The starting design is a nanobody of 118 residues directed at a Lin0512 family protein from Thermococci.

Target sequence: MKVSEWRRYVIEIGMGIDQHGQDPTKAAIKAIKDAITRVCTVGLLELFELDLERDIKAEILIGVPYSQRVNIEKVKEVIPLPCEKVVKIVEGGLKGPGIALKEFGDKTNEILVAIAFITLYVRR

Starting nanobody sequence: QVQLQESGGGLVQPGGSLRLSCAASGSVSDIFFMGWYRQVPGKERELVATIINNGGTYFADSARGRFTISRGNAKNTVYLQMNNLKPEDTAVYYCWSWDLSDDAPKTWGQGTQVTVSS

Predicted complex (target, then binder):
């Protein structure tokens, strides 16, 4: 590429559930892990010979209930690539019907469902 | 649920070699990533090498060409072969993993000290 123009390589989607304790960070982490397992890393590592720190950028969009409670630093830690990461958390996802069990840390009967989009960009 | 045990650290002269091992136990059937971070006192942990369950590998620039990472046959053991060691490789080396069943960002071992000095 003659210019430092970012091109979209892949978009992957993941879903994560936190059944007890109503912890949106845990739901978000599971959603990101789900999405990551679908990313084809062969293209990044073998076909393009990219510098993963400089030539890859990750945009992560997460919709989850109670989005303001999410620990963004823990979310960033899930991604194993040394690339630039931009994480955006928005109110979204779903609150599902569950059973409150205090011994499991529940405050309500809600099951939290998070949805994550991971968009990887590449440049040369 | 996954526990990681490192071994193989020690003292070595510049130019020398060490082989680190990391054995995973517990609920190991779905481990997707395993690999190594290192930490120099006062600095953040930095990624050294990663191996994916499909055999793919990644190396940080500081390790590329000098280090190799491999997995034991059908086992949850990962090896880091470190060659041509330099004083700046001195650090505590941490094994790490994650899988889909775990809601933590990563699982960490206890660390093994690698010291490269005359």
């Amino acid at each position: 590429m003659k210019v430092s123009e970012w091109r979209r390589y892949v978009i992957e989607i993941g879903m994560g559930i936190d059944q007890h304790g109503q912890d949106p960070t845990k739901a978000a982490i599971k959603a990101i892990k789900d999405a990551i397992t679908r990313v084809c890393t062969v293209g990044l590592l073998e076909l393009f010979e990219l510098d993963l720190e400089r030539d890859i950028k990750a945009e992560i969009l997460i919709g989850v209930p109670y989005s303001q409670r999410v620990n963004i630093e823990k979310v960033k830690e899930v991604i194993p690539l040394p690339c630039e990461k931009v994480v955006k958390i928005v109110e979204g996802g779903l609150k599902g019907p569950g059973i409150a069990l205090k011994e499991f840390g529940d405050k309500t009967n809600e099951i939290l469902v998070a949805i994550a989009f991971i968009t990887l960009y590449v440049r040369r | 649920q996954v526990q990681l045990q490192e071994s193989g650290g020690g003292l070595v002269q510049p130019g020398g070699s060490l082989r680190l091992s990391c054995a995973a136990s517990g609920s190991v059937s779905d481990i997707f990533f395993m690999g190594w971070y290192r930490q120099v006192p006062g600095k953040e942990r930095e990624l050294v090498a990663t191996i994916i369950n499909n055999g793919g590998t990644y190396f940080a620039d500081s390790a590329r060409g000098r280090f190799t990472i491999s997995r034991g046959n059908a086992k949850n053991t990962v090896y880091l072969q470190m060659n041509n060691l330099k004083p700046e490789d001195t650090a505590v080396y941490y094994c790490w993993s994650w899988d889909l069943s775990d809601d933590a960002p990563k699982t960490w071992g206890q660390g093994t000290q690698v010291t490269v000095s005359s």

Residues are numbered sequentially along each chain, not by an antibody scheme. All structures and outcomes here are predictions, with no binding measurements behind them.

The nanobody lays CDR3 against a helical face of the target. Its W98 packs on target K33, I36 and T37 and hydrogen bonds to the backbone of target V78. The backbones of binder D99, D102 and A104 hydrogen bond to target K33, and binder D103 forms a salt bridge with target K26. In CDR1, F32 rests on target T37, and F33 on target I36 and P80. In CDR2, I52 meets target T41, while Y58 lies against target loop residues L52 and P82. This design is the first lead, and each variant is compared with the lead of the moment.

## Variant 1: position 104

Mutating A to G at position 104, in CDR3, is expected to hurt. The backbone hydrogen bond to target K33 survives, but binder W96 loses its packing on target P80, and binder P105 leaves target I29. Glycine's flexibility may loosen the loop.

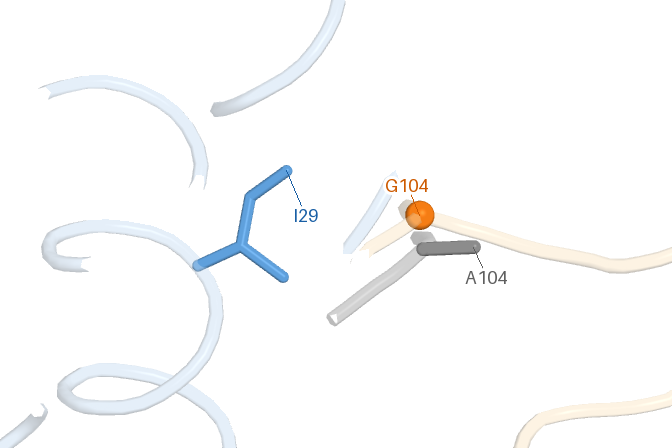
A to G at position 104 near target I29, with the old side chain in gray, the new in orange and the target in blue. The close-ups each come from a single predicted structure, whose polar contacts are dashed; the description keeps to bonds found in a majority of the models.

## Variant 2: position 28

The CDR1 mutation V to T at position 28 is predicted to be severely damaging. The valine has no steady contact with the target, yet the variant cannot be placed with confidence. The contacts do not explain this result.

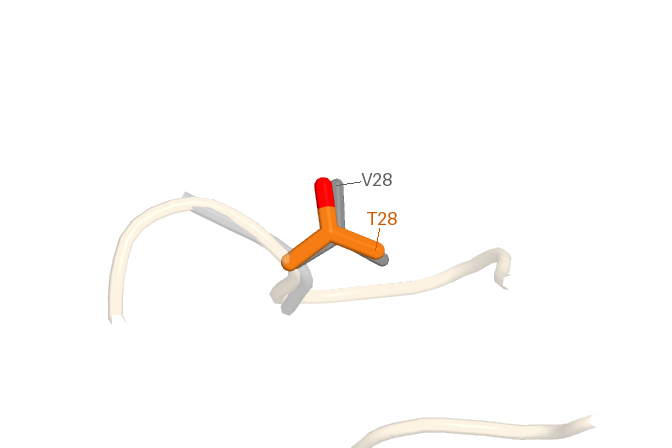
V to T at position 28, laid onto the earlier pose, with no target residue close enough to draw.

## Variant 3: position 100

Changing L to A at position 100, in CDR3, is expected to help. The leucine packs on target K33 and T37, which alanine only grazes. Meanwhile, binder D102 trades its backbone hydrogen bond to target K33 for a salt bridge, framework L47 gains packing on target P82, and binder K106 bonds to the backbone of target I79. The smaller side chain may let the loop settle more favorably around the target lysine. This variant becomes the current lead.

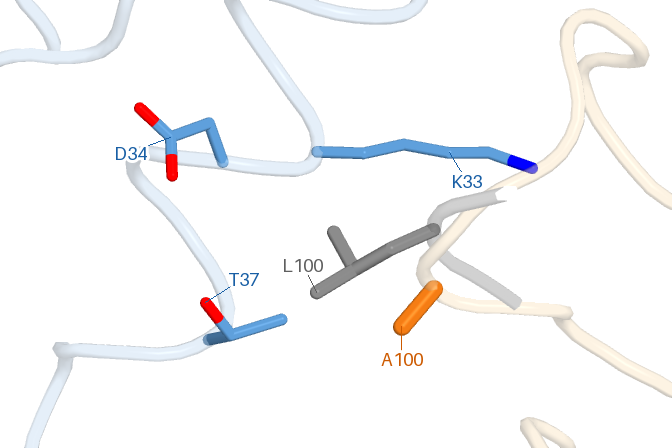
L to A at position 100 beside target K33, D34 and T37.

## Variant 4: position 52

In CDR2, I to A at position 52 is predicted to be tolerated. The isoleucine only brushes target T41 in the current lead, so it probably contributes little. Alanine makes no steady contact, and binder W96 and K106 lose their links to target P80 and I79, respectively. The lead keeps its isoleucine.

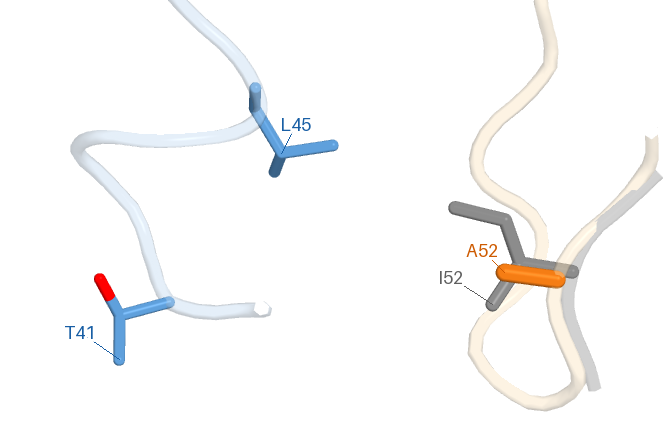
I to A at position 52 beside target T41 and L45.

## Variant 5: position 98

Replacing W with Q at position 98 is expected to hurt badly. The CDR3 tryptophan spans target K33, I36 and T37 while bonding to the backbone of target V78, and with glutamine no reliable pose emerges. An amide can donate a hydrogen bond, but presumably cannot replace the ring's broad nonpolar surface.

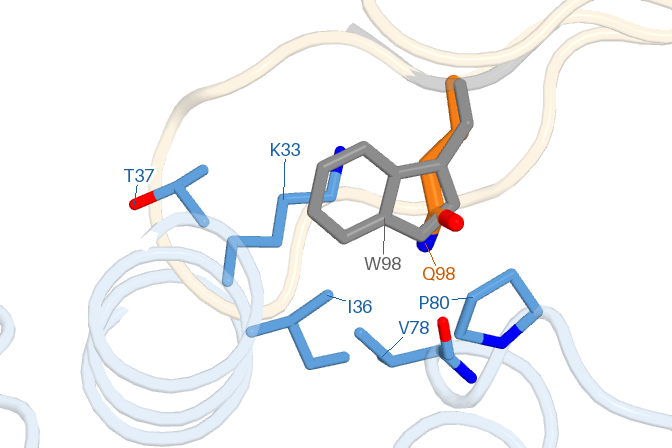
W to Q at position 98, laid onto the earlier pose, with target K33, I36, T37, V78 and P80.

## Variant 6: position 33

The mutation F to L at position 33, in CDR1, is predicted to be highly damaging. Phenylalanine packs between target I36 and P80, whereas the leucine variant has no dependable placement. Hydrophobicity alone appears insufficient, and the flat ring's shape may matter.

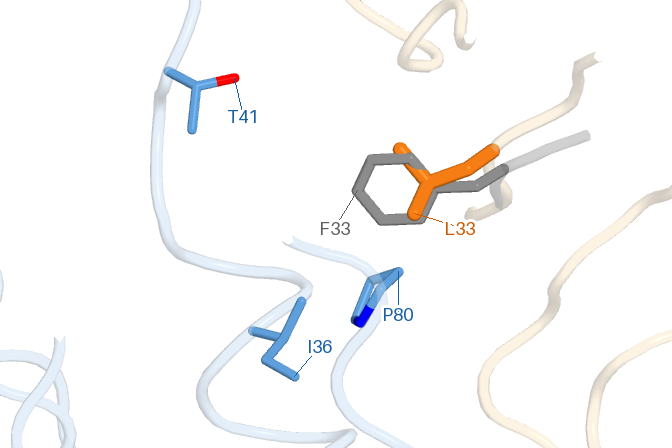
F to L at position 33 beside target I36, T41 and P80.

## Variant 7: position 57

Exchanging T for V at position 57, in CDR2, is expected to make little difference. Threonine lightly touches target L45 and E46, and the similarly sized valine skims only L45. The hydroxyl seems dispensable in this lead, which stays unchanged.

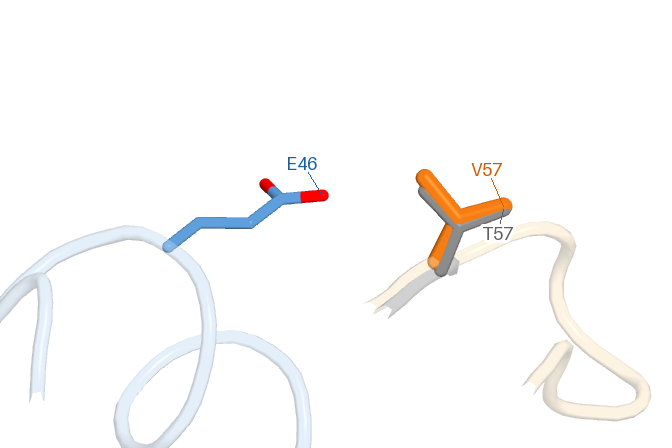
T to V at position 57 beside target E46.

## Variant 8: position 105

For P to N at position 105, in CDR3, the predicted effect is severely damaging. Proline packs on target I29, K74, E77 and V78, and without it the pose becomes uncertain. Asparagine is more polar and more flexible, so it may sacrifice both packing and loop shape.

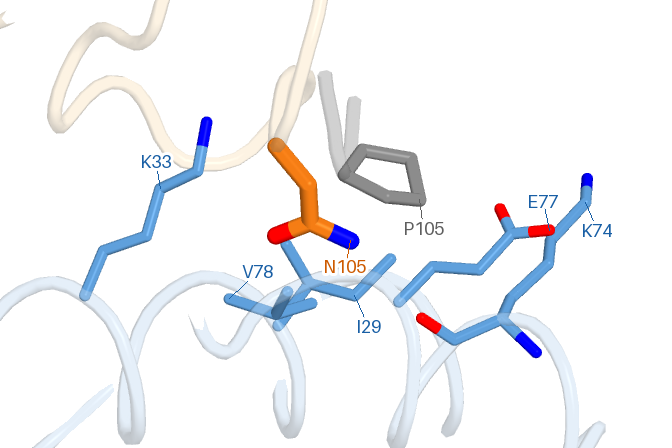
P to N at position 105, laid onto the earlier pose, with target I29, K33, K74, E77 and V78.

## Variant 9: position 33

Mutating F to Y at position 33 is expected to hurt greatly. The nanobody adopts a different pose, in which tyrosine retains target P80, leaves target I36, and packs on target V78 while bonding to its backbone. The original site probably cannot accommodate the hydroxyl, and a new hydrogen bond does not make up for the shift.

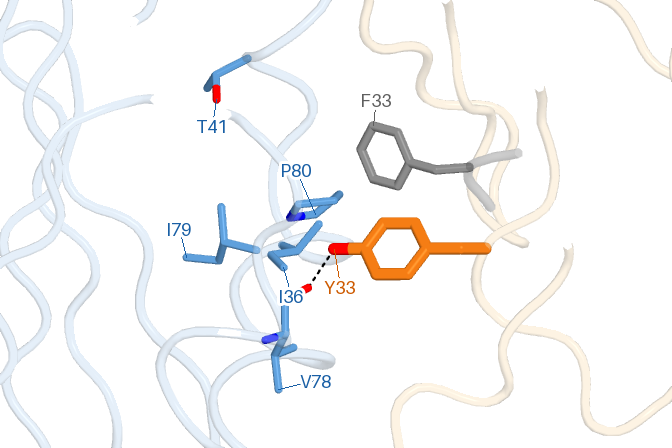
F to Y at position 33 beside target I36, T41, V78, I79 and P80.

## Variant 10: position 58

The CDR2 mutation Y to V at position 58 is predicted to be tolerated. Valine packs on target L45 and L52 as tyrosine does, although binder K106 loses its bond to target I79. A smaller hydrophobic group seems adequate against these leucines, but it brings no gain and tyrosine stays.

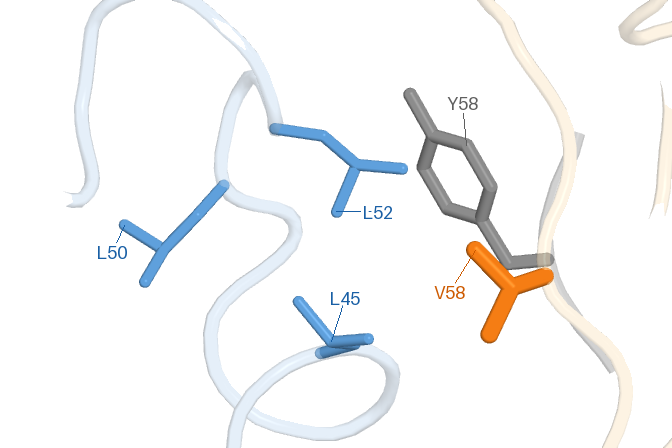
Y to V at position 58 beside target L45, L50 and L52.

## Variant 11: position 104

Substituting L for A at position 104 is predicted to be very damaging. Alanine's backbone bonds to target K33, and the leucine variant finds no convincing pose. Bulk may crowd this part of the loop. Taken with the glycine result, this suggests a need for a small residue that still restrains the backbone.

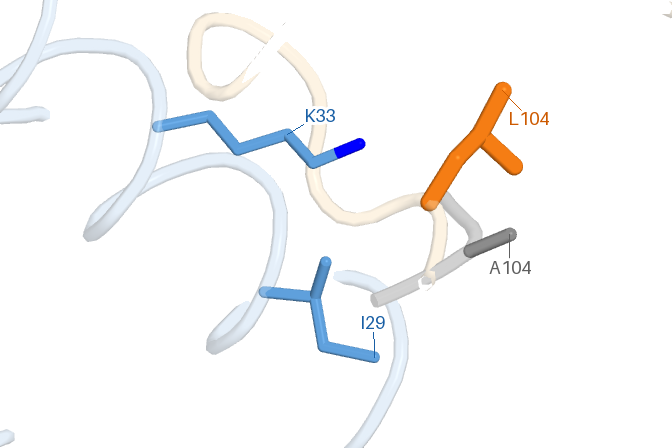
A to L at position 104, laid onto the earlier pose, with target I29 and K33.

## Variant 12: position 98

Changing W to E at position 98 is expected to hurt severely. As with glutamine, no trustworthy pose remains. Glutamate might seem a match for target K33, but it likely can replace neither tryptophan's packing nor its hydrogen bond to the backbone of target V78.

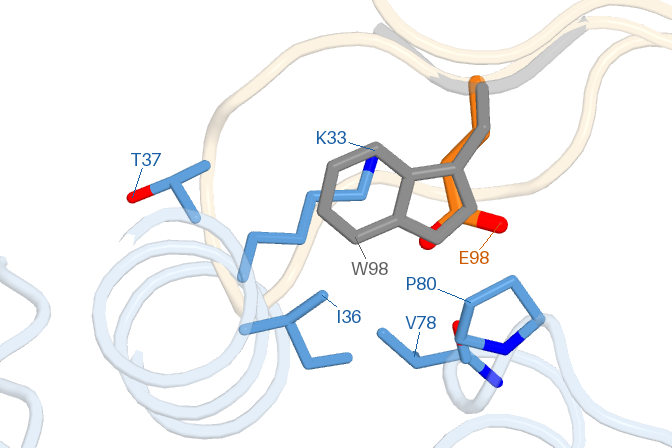
W to E at position 98, laid onto the earlier pose, with target K33, I36, T37, V78 and P80.

## Variant 13: position 102

In CDR3, D to E at position 102 is predicted to be strongly damaging. The salt bridge with target K33 gives way to a backbone hydrogen bond. Binder D103 loses its salt bridge with target K26 and its packing on target K30, and binder K106 releases target I79, although binder W98 gains target P80. The extra methylene plausibly misplaces the charge and disturbs the loop.

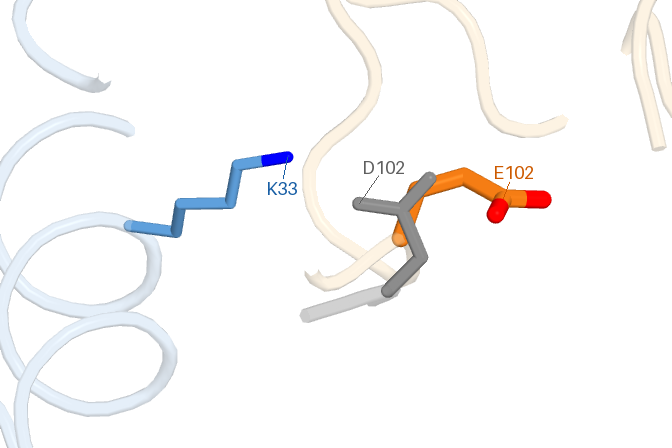
D to E at position 102 beside target K33.

## Variant 14: position 106

The mutation K to P at position 106, in CDR3, is predicted to be highly advantageous. Lysine hydrogen bonds to the backbones of target E77 and I79, while proline only grazes target E77 and V78. Elsewhere, binder F33 gains packing on target C40, binder L47 reaches target L52, and binder T57 bonds to target E46. Binder D103 gives up its salt bridge with target K26 and its packing on target K30, and binder P105 leaves target I29. Proline may stiffen CDR3 in a shape that seats the rest of the nanobody better. This variant becomes the current lead, retaining A100.

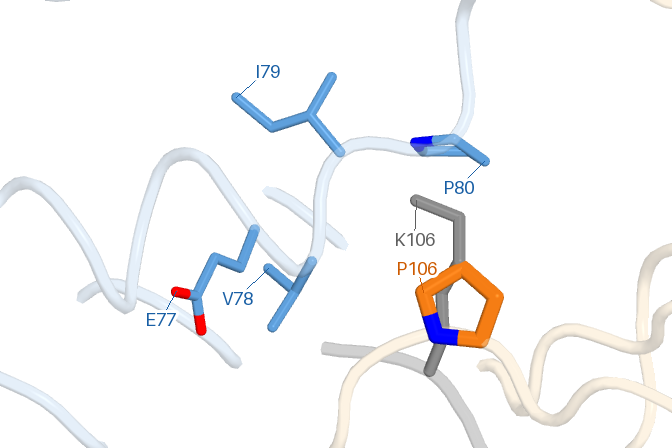
K to P at position 106 beside target E77, V78, I79 and P80.

## Variant 15: position 58

Mutating Y to R at position 58 is expected to hurt substantially. Tyrosine now bonds to the backbone of target C40 and packs on target L45, E46 and L52, whereas arginine leaves the placement unresolved. Since valine is tolerated in the previous lead, the likely problem is a charge against the two leucines.

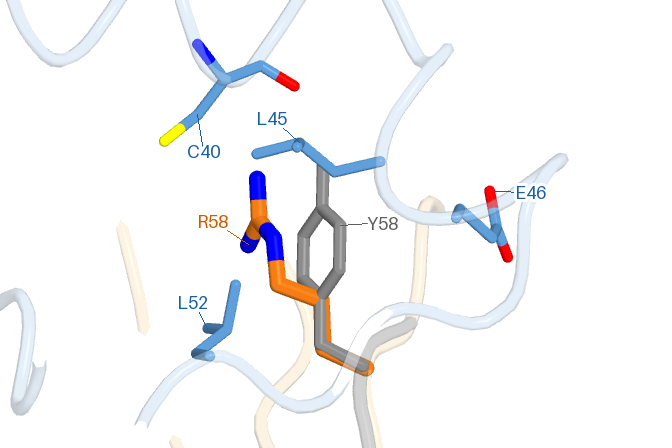
Y to R at position 58, laid onto the earlier pose, with target C40, L45, E46 and L52.

## Variant 16: position 28

Made in the current lead, V to T at position 28 is predicted to be tolerated, and it is not carried forward. Neither residue holds a steady target contact. The contrast with the same mutation in the starting design suggests that its effect depends on the rest of the sequence.

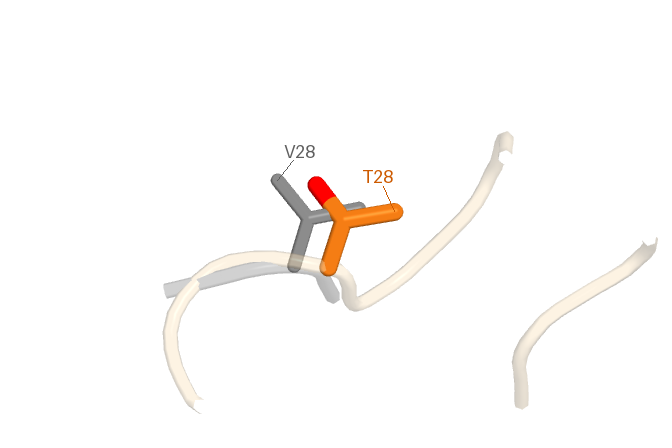
V to T at position 28, with no target residue near enough to draw.

## Variant 17: position 32

Enlarging F to W at position 32, in CDR1, is expected to hurt. Both rings pack on target T37 and C40. However, binder L47 loses target L52, binder Y58 stops packing on target E46, and binder D61 loses its backbone bond to target D51. The larger ring may tilt the nanobody away from that region.

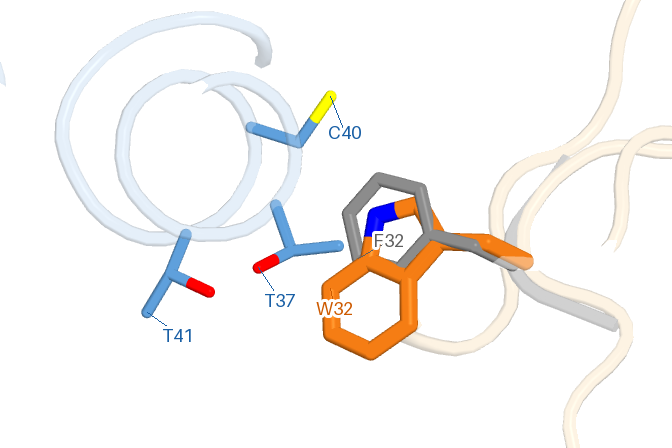
F to W at position 32 beside target T37, C40 and T41.

## Variant 18: position 50

The CDR2 mutation T to F at position 50 is predicted to be tolerated. Phenylalanine packs on target L52, which threonine scarcely reaches, and binder Y37 and Y58 gain bonds to the backbones of target P80 and L52, respectively. In exchange, binder L47 loses target L52, and binder Y58 loses its bond to target C40 and its packing on target E46. Gains and losses appear to cancel, and the lead is unchanged.

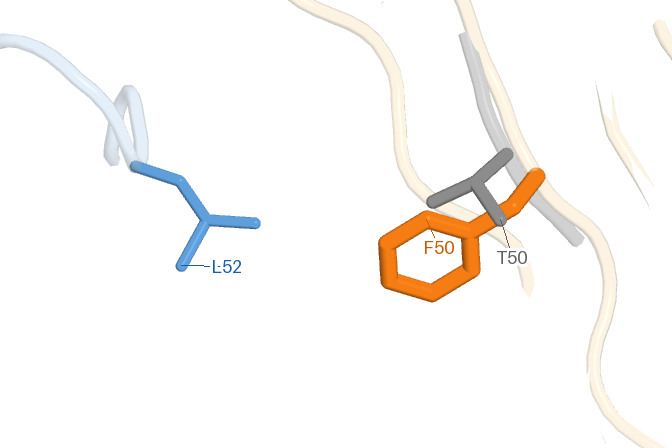
T to F at position 50 beside target L52.

## The resulting design

The best design is variant 14, which combines L to A at position 100 with K to P at position 106. It is predicted to be far better than the start, and its interface is modelled with confidence.

Final sequence: QVQLQESGGGLVQPGGSLRLSCAASGSVSDIFFMGWYRQVPGKERELVATIINNGGTYFADSARGRFTISRGNAKNTVYLQMNNLKPEDTAVYYCWSWDASDDAPPTWGQGTQVTVSS

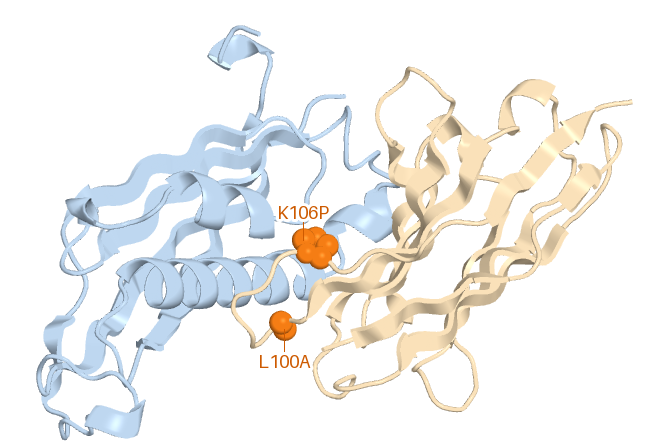
The final complex, with the target in pale blue, the nanobody in pale orange and the mutated side chains as orange spheres.

The predictions favor an aromatic center on the target patch formed by I36, T37, C40 and P80, with tryptophan at binder position 98 and phenylalanine at 33 and 32. Target K33 is best met by hydrogen bonds from the CDR3 backbone and a short aspartate at binder position 102. Around these contacts, the binder does best with alanine at 100 and 104 and proline at 105 and 106, probably for the loop shape they support.

Target L45 and L52 suit uncharged, hydrophobic packing from binder position 58, with binder L47 also covering target L52. At the polar rim, binder T57 bonds to target E46, framework D61 pairs with target R54, and framework R64 bonds to the backbones of target E49 and L50, though the two framework positions are untested. Binder positions 50, 52 and 57 show some latitude.

The predictions argue against polar replacements at binder positions 98 and 105, leucine or tyrosine at 33, a larger ring at 32, a longer acid at 102, glycine or bulk at 104, and arginine at 58.